Researcher: A phenylalanine lies on a target helix near the middle of this site, with three more nearby. The target is a four helix bundle protein from Bacteria candidate phyla.

Target sequence: MLIKDFTDILAWQKAQSLAVSVITMLGKNDDITLKYEIIKAALSVPSAIAAGFERRSQGEFKEFLYLAKAKASEVRTLLLVAKDIQEIDQSTCDDLMSQVEDVSKLTYGFIKTFIDKDKKKKTTEAVA

Starting minibinder, 64 residues: SSDDAANSPISRAIRRRIKRLRGIVRAILDGADDLDGDEADRRWREAMDVNGIIERLELILIKR

Computed backbone of the complex, before any changes:
């Protein structure tokens, strides 16, 4: 596996695909009250992952990955609202929700790899 | 975890490998904050290569 840029990160690739799916499936539908909010939140997910990668610091990257996960949860919340007020159908919601779930789980797996940025002392595996 | 639904021998083997690989990432990055220039970048890229393997393994668990 060769990671040369953030575009090689699987979590980023899935987040990018989610954002594209949101835009293509919802972007032409003017009857969706929260369309702009959903699109903005979805775009924030890959953006946060990319920004964190460019920091070249595991502590900072972890912070940006938590932000990405929070934005994925925002997408999930907004999609559920749009479904509950019947502006998107069940099939569309389920498809996008499945993509949100994948992104959230991959991002969390990434988070679990890194140590907290506020730890400057030697880290031991025994504490975990 | 205590989740019995994910207790297949394959899933347990994948989780053990992920745990080992996370240890390797942490070892690569240990002390890297004190480095500069090309060595810091090299450590970062090595860690991300290992993490790419972790990501692929995590996707397998997600799709089970």
């Amino acid at each position: 596996m060769l990671i040369k840029d953030f575009t090689d990160i699987l979590a980023w690739q899935k987040a990018q695909s989610l954002a594209v799916s949101v835009i293509t499936m919802l972007g032409k539908n003017d009857d969706i009250t929260l369309k702009y909010e959903i699109i903005k939140a979805a775009l924030s997910v890959p953006s946060a992952i990319a920004a964190g990668f460019e920091r070249r610091s595991q502590g900072e990257f972890k912070e940006f990955l938590y932000l990405a996960k929070a934005k994925a949860s925002e997408v999930r919340t907004l999609l559920l609202v749009a479904k509950d007020i019947q502006e998107i159908d069940q099939s569309t919601c389920d498809d996008l929700m499945s993509q949100v779930e994948d992104v959230s789980k991959l991002t969390y797996g990434f988070i679990k790899t890194f140590i907290d940025k506020d730890k400057k002392k030697k880290t031991t595996e025994a504490v975990a | 975890s205590s989740d019995d639904a994910a207790n297949s021998p394959i899933s347990r083997a994948i989780r053990r490998r992920i745990k080992r690989l996370r240890g390797i990432v942490r070892a690569i990055l240990d002390g890297a904050d004190d480095l500069d220039g090309d060595e810091a970048d090299r450590r970062w890229r090595e860690a991300m290569d290992v993490n790419g393997i972790i990501e692929r393994l995590e996707l397998i668990l997600i799709k089970r």

What does W44→H/I62→N do? Binder W44 rests against target F53, F61 and R56 through Q58, and binder I62 against target K105 and L106.

Modeller: All structures and outcomes here are computed, with none measured in an experiment. Predicted binding is greatly reduced, and no reliable pose emerges. Both substitutions remove nonpolar surface, so either could be responsible.

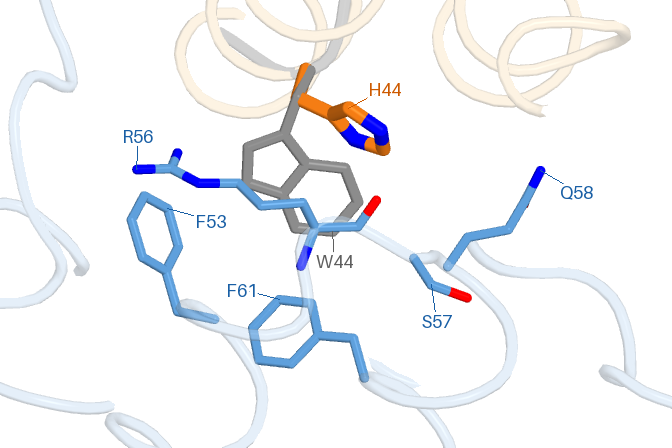
W44→H, overlaid on the earlier pose, near target F53 and F61, with the old side chain gray, the new orange and target residues blue. Here and below, any dashes link polar atoms that lie close in one sampled model; the description keeps to bonds found in a majority of the models.

Researcher: Back on the starting design, what about E55→D? The glutamate touches target I9, L10 and F110 and hydrogen-bonds to the backbone of L10 and A11.

Modeller: Predicted binding is reduced. Aspartate keeps only the L10 contact. It has the same charge but is one carbon shorter, probably too short to reach that backbone comfortably.

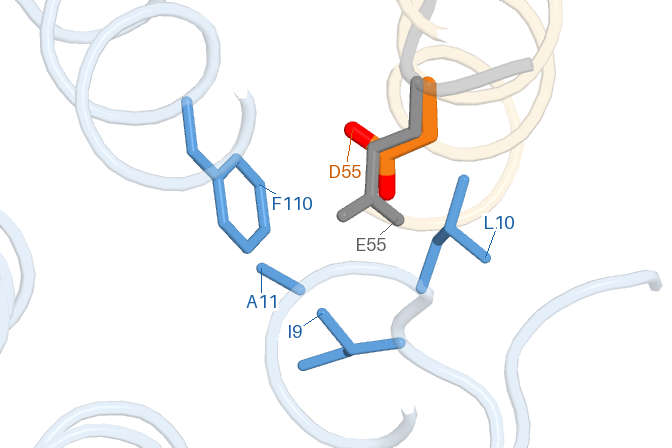
E55→D beside target I9, L10, A11 and F110.

Researcher: And D49→T? The aspartate lies against target L2 and hydrogen-bonds to the I3 backbone.

Modeller: This improves predicted binding, and the variant becomes the parent, the design that further substitutions build on. Threonine keeps both interactions and adds packing against I3. Its methyl group may suit this nonpolar stretch, though the structural difference is small.

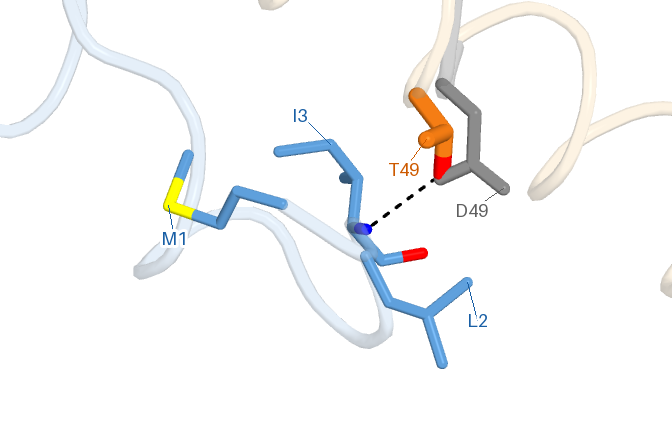
D49→T beside target M1, L2 and I3.

Researcher: In that parent, R45 leans on target K4. What comes of R45→M?

Modeller: Predicted binding is essentially unchanged, so the parent stays. Methionine touches both K4 and F53 on the target. A positive charge seems dispensable here.

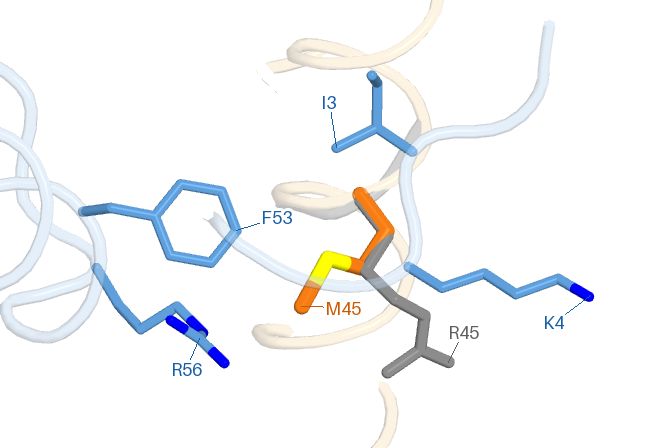
R45→M near target K4, F53 and R56.

Researcher: What about R45→V/R56→S? Binder R45 has that K4 contact, while binder R56 only grazes target M1, L10 and Q13.

Modeller: Predicted binding is sharply reduced, leaving no trustworthy pose. Valine's branching is less favorable in a helix, as is serine, but the modest contacts at stake don't explain so large a drop.

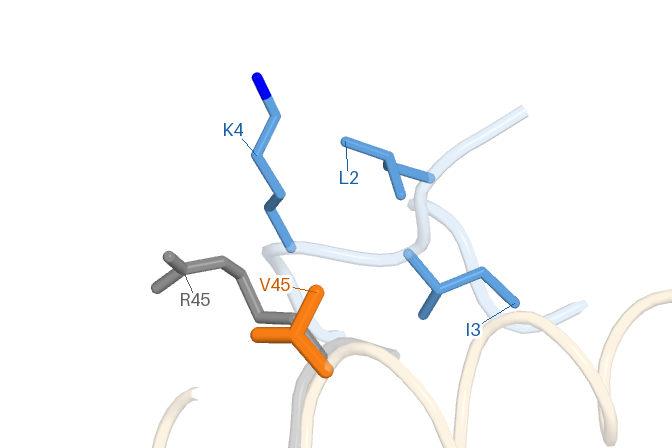
R45→V near target L2, I3 and K4.

Researcher: Take R22→S/E55→R. Binder R22 touches target K112 and hydrogen-bonds to T113 and the G109 backbone. E55 holds the target backbone at L10 and A11.

Modeller: There is a large reduction in predicted binding, and the binder cannot be placed with confidence. Serine probably lacks arginine's reach, while arginine cannot accept hydrogen bonds as glutamate does. The two effects can't be separated.

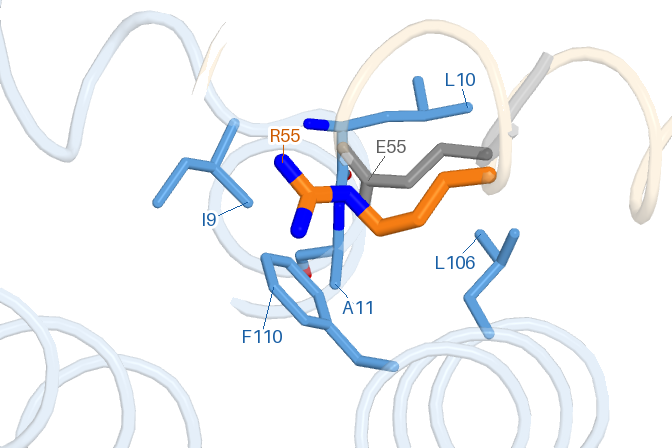
E55→R, overlaid on the earlier pose, near target L10, A11 and F110.

Researcher: How does L29→M/E55→Y fare? L29 sits against target Q58, and E55 has its backbone bonds and touches target L10 and F110.

Modeller: Predicted binding is reduced. Methionine only brushes target R56 and Q58. Tyrosine lies along target L106, G109, F110 and T113 and bonds to the L106 backbone, but the bonds to L10 and A11 vanish. Binder R22 also loses its original hydrogen bonds, suggesting that the interface shifts, perhaps to accommodate the ring.

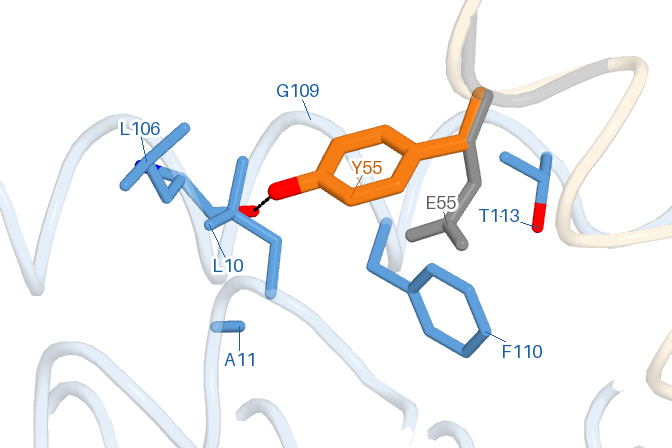
E55→Y, with the old binder overlaid on the new pose, near target L106, F110 and T113.

Researcher: What does E55→D do in the T49 parent, where glutamate still bonds to target L10 and A11?

Modeller: Here predicted binding is greatly reduced, with no dependable pose. As a lone substitution, it again suggests that side-chain length matters as well as charge.

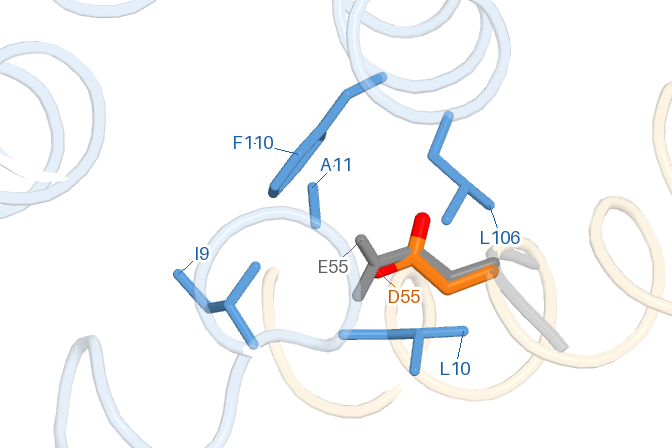
E55→D near target L10, A11 and F110.

Researcher: And D33→E/N51→A? D33 has no lasting target contact. N51 touches target F110 and hydrogen-bonds to T113.

Modeller: Predicted binding is improved, and both are carried forward. Alanine keeps the F110 contact without the hydrogen bond. E33 skims target K117, which gains a salt bridge with binder D30. A small, helix-favoring nonpolar residue may suit F110 better than an amide, but neither substitution can take sole credit.

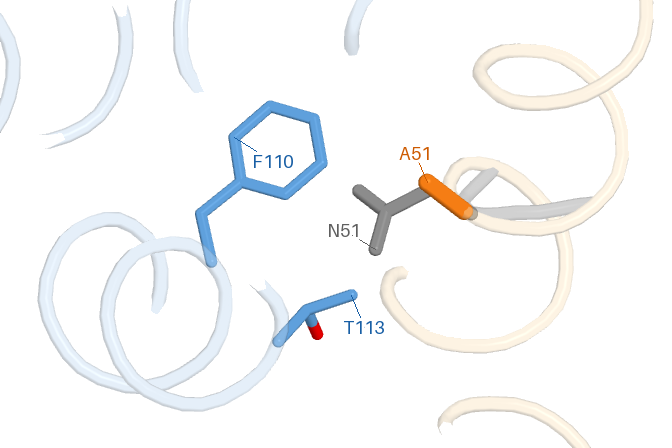
N51→A beside target F110 and T113.

Researcher: What about D41→P/W44→D? D41 forms a salt bridge with target R56. W44 covers target F53 and F61 and bonds to the F53 backbone.

Modeller: Predicted binding is heavily reduced, and no convincing pose remains. Proline removes the bridge and may distort the helix, while aspartate puts a charge against aromatic rings. Either could hurt.

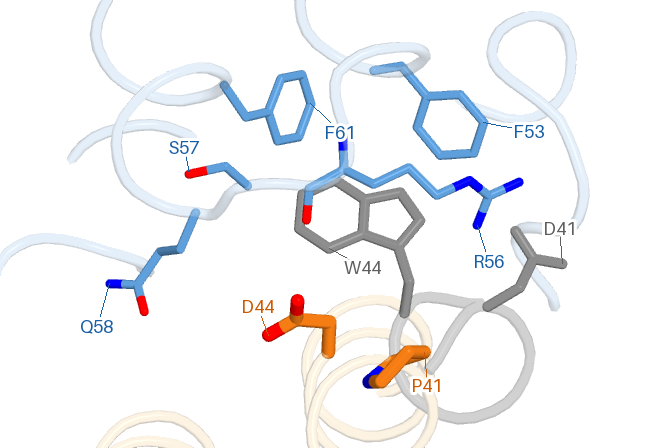
D41→P/W44→D near target F53, R56 and F61.

Researcher: Suppose position 49 reverts, T49→D. Threonine currently touches target L2 and bonds to the I3 backbone.

Modeller: That leaves predicted binding about unchanged, and T49 stays. Aspartate makes the same two interactions. Threonine's earlier advantage apparently depends on the surrounding design, in which it now lacks the extra I3 packing.

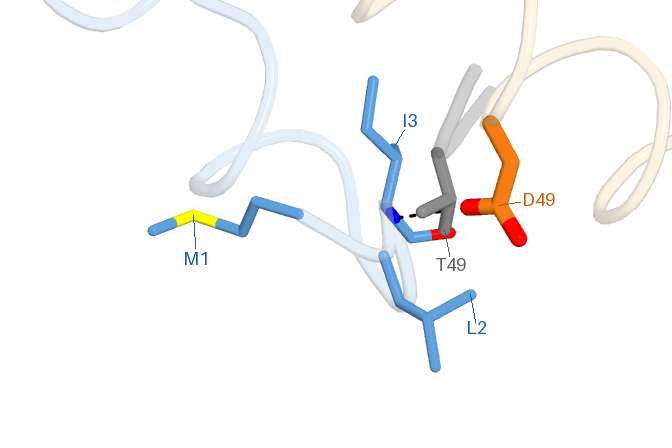
T49→D beside target M1, L2 and I3.

Researcher: L59 touches only target L10. What does L59→W give?

Modeller: Improved predicted binding, and a new parent. Tryptophan spans target L10, K14, D102 and L106. Its broad ring probably covers nonpolar surface on two helices that leucine is too small to bridge.

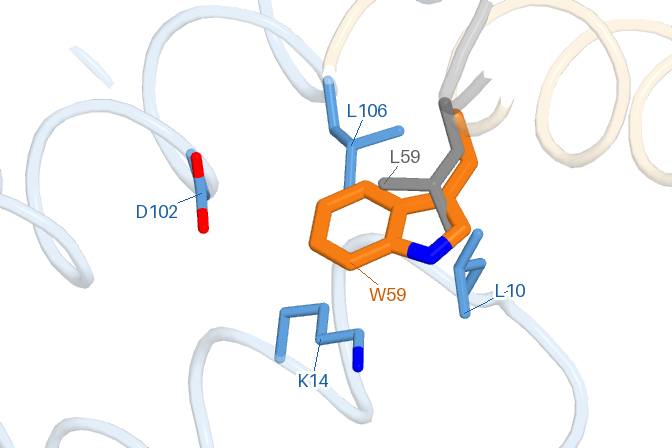
L59→W among target L10, K14, D102 and L106.

Researcher: And D3→P, in the binder's first helix? D3 makes no regular contact with the target.

Modeller: Predicted binding is effectively unchanged, so the parent is kept. Proline makes no steady contact either, and is probably tolerated so near the chain's start.

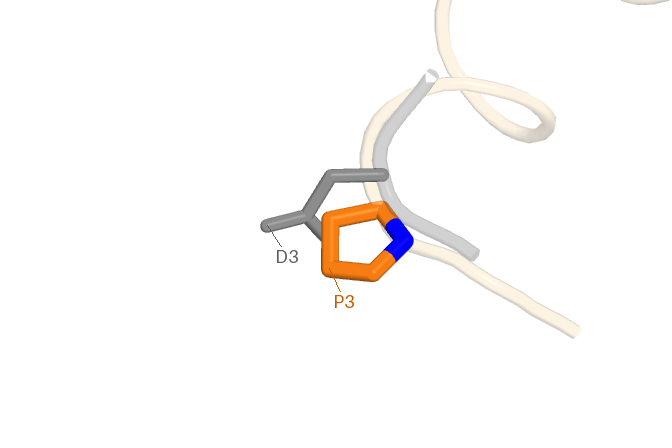
D3→P, with no target residue close enough to draw.

Researcher: What about E33→D/T49→D? E33 grazes target K117, and T49 meets target L2 and the I3 backbone.

Modeller: No appreciable change in predicted binding, and the parent stands. D33 brushes target S57, while D49 touches target M1 and bonds to the L2 and I3 backbone. Binder D30 and D41 lose their salt bridges. Those may contribute little, or the added hydrogen bond may compensate.

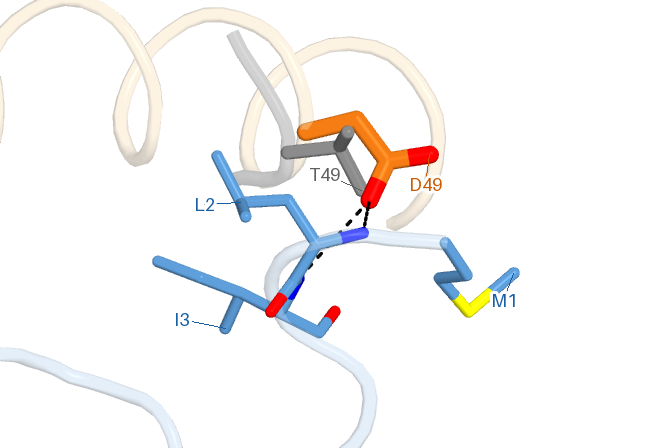
T49→D next to target M1, L2 and I3.

Researcher: Consider R22→L/I54→V. R22 touches target K112 and bonds to G109 and T113, whereas I54 just reaches T113.

Modeller: The pair reduces predicted binding. Leucine retains only packing against T113, and valine still grazes it. Losing arginine's hydrogen bonds is the likelier cause, though valine could also weaken the helix.

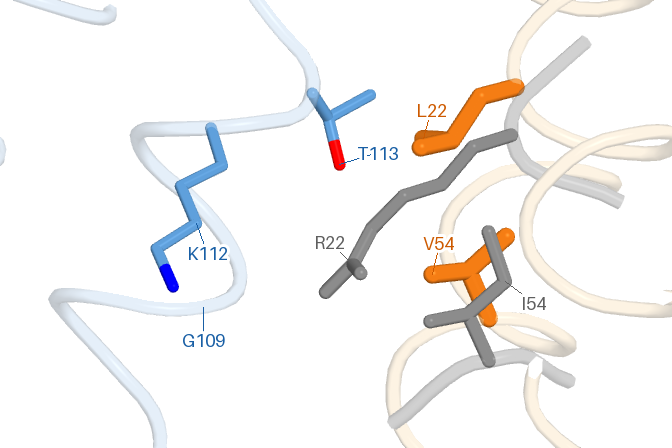
R22→L/I54→V near target G109, K112 and T113.

Researcher: And W44→D/M48→I? W44 covers target F53, F61 and R56 through Q58. M48 nestles among target I3, F53, F61 and F114.

Modeller: Predicted binding is reduced by a wide margin. Aspartate leaves both rings and only skims R56 through Q58, and isoleucine loses F114. Binder R26 gains a salt bridge with target D116, but it and R22 both lose hydrogen bonds. The aromatic patch probably needs fuller nonpolar cover.

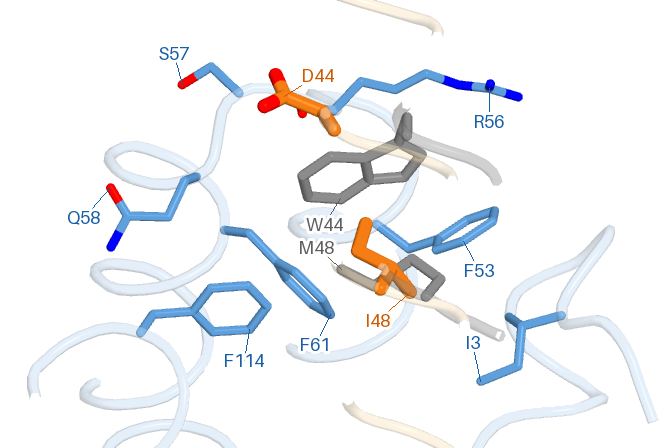
W44→D/M48→I near target I3, F53, F61 and F114.

Researcher: What happens with R45→K/E58→L? R45 now just brushes target I3, and E58 is in marginal contact with target L106 and G109.

Modeller: Predicted binding is improved, so both enter the parent. Lysine rests on target K4, despite the like charge of target R56 nearby. Leucine settles against L106 and G109, and binder I62 gains contact with target D102. Replacing a charge with a nonpolar group there is a plausible cause, but lysine may contribute too.

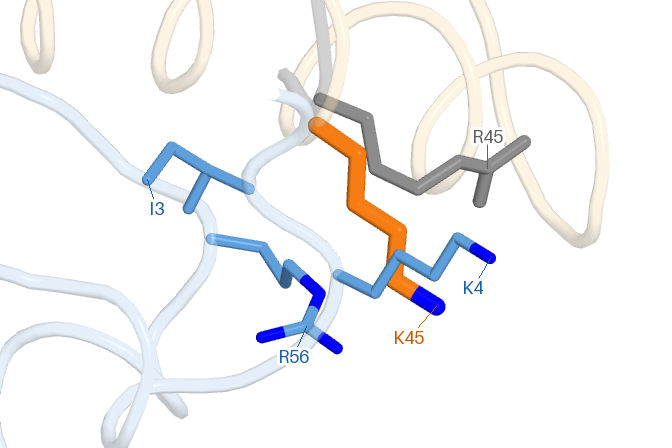
R45→K near target I3, K4 and R56.

Researcher: And E33→D/E55→R? E33 now forms a salt bridge with target K121. E55 touches target I9, L10 and F110 and bonds to the L10 and A11 backbone.

Modeller: Predicted binding is greatly reduced, without a credible pose. Aspartate at 33 is tolerated in an earlier variant, so arginine at 55 is the stronger suspect, probably because it cannot accept those backbone hydrogen bonds.

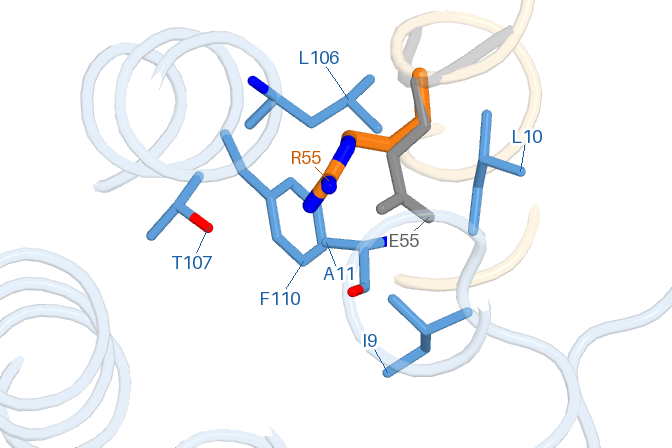
E55→R near target L10, A11 and F110.

Researcher: Which design is best overall?

Modeller: The one carrying D33→E/R45→K/D49→T/N51→A/E58→L/L59→W. Its predicted binding is greatly improved over the start, with a confidently modelled interface.

Final sequence: SSDDAANSPISRAIRRRIKRLRGIVRAILDGAEDLDGDEADRRWKEAMTVAGIIERLLWILIKR

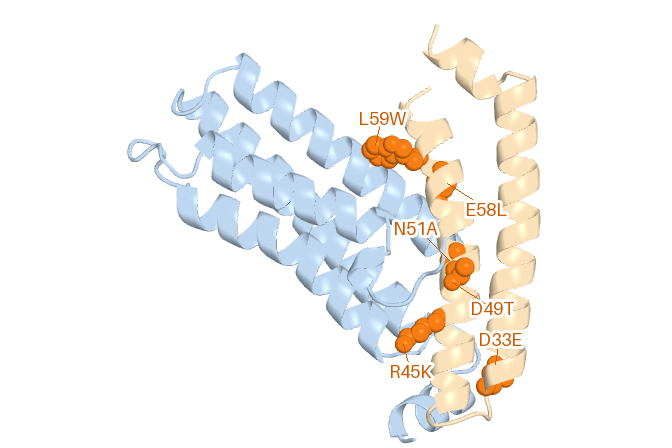
The final complex, with the target pale blue, the binder pale orange and side chains that differ from the start as orange spheres.

Researcher: What does this target want from a binder?

Modeller: The predictions favor glutamate at binder position 55, long enough to reach the target backbone at L10 and A11. They favor tryptophan at 59, bridging target L10 and L106. From paired substitutions, and so less certainly, they favor W44 and M48 over target F53 and F61, R22 bonding to target G109 and T113, a small residue at 51 beside target F110, and nonpolar residues at 58 and 62 along target L106.

Position 49 accepts threonine or aspartate, both bonding to the target's I3 backbone, and position 45 accepts arginine, methionine or lysine. The models argue against shortening the side chain at 55, reversing its charge or making it aromatic, and against replacing the tryptophan at 44 with a smaller polar residue.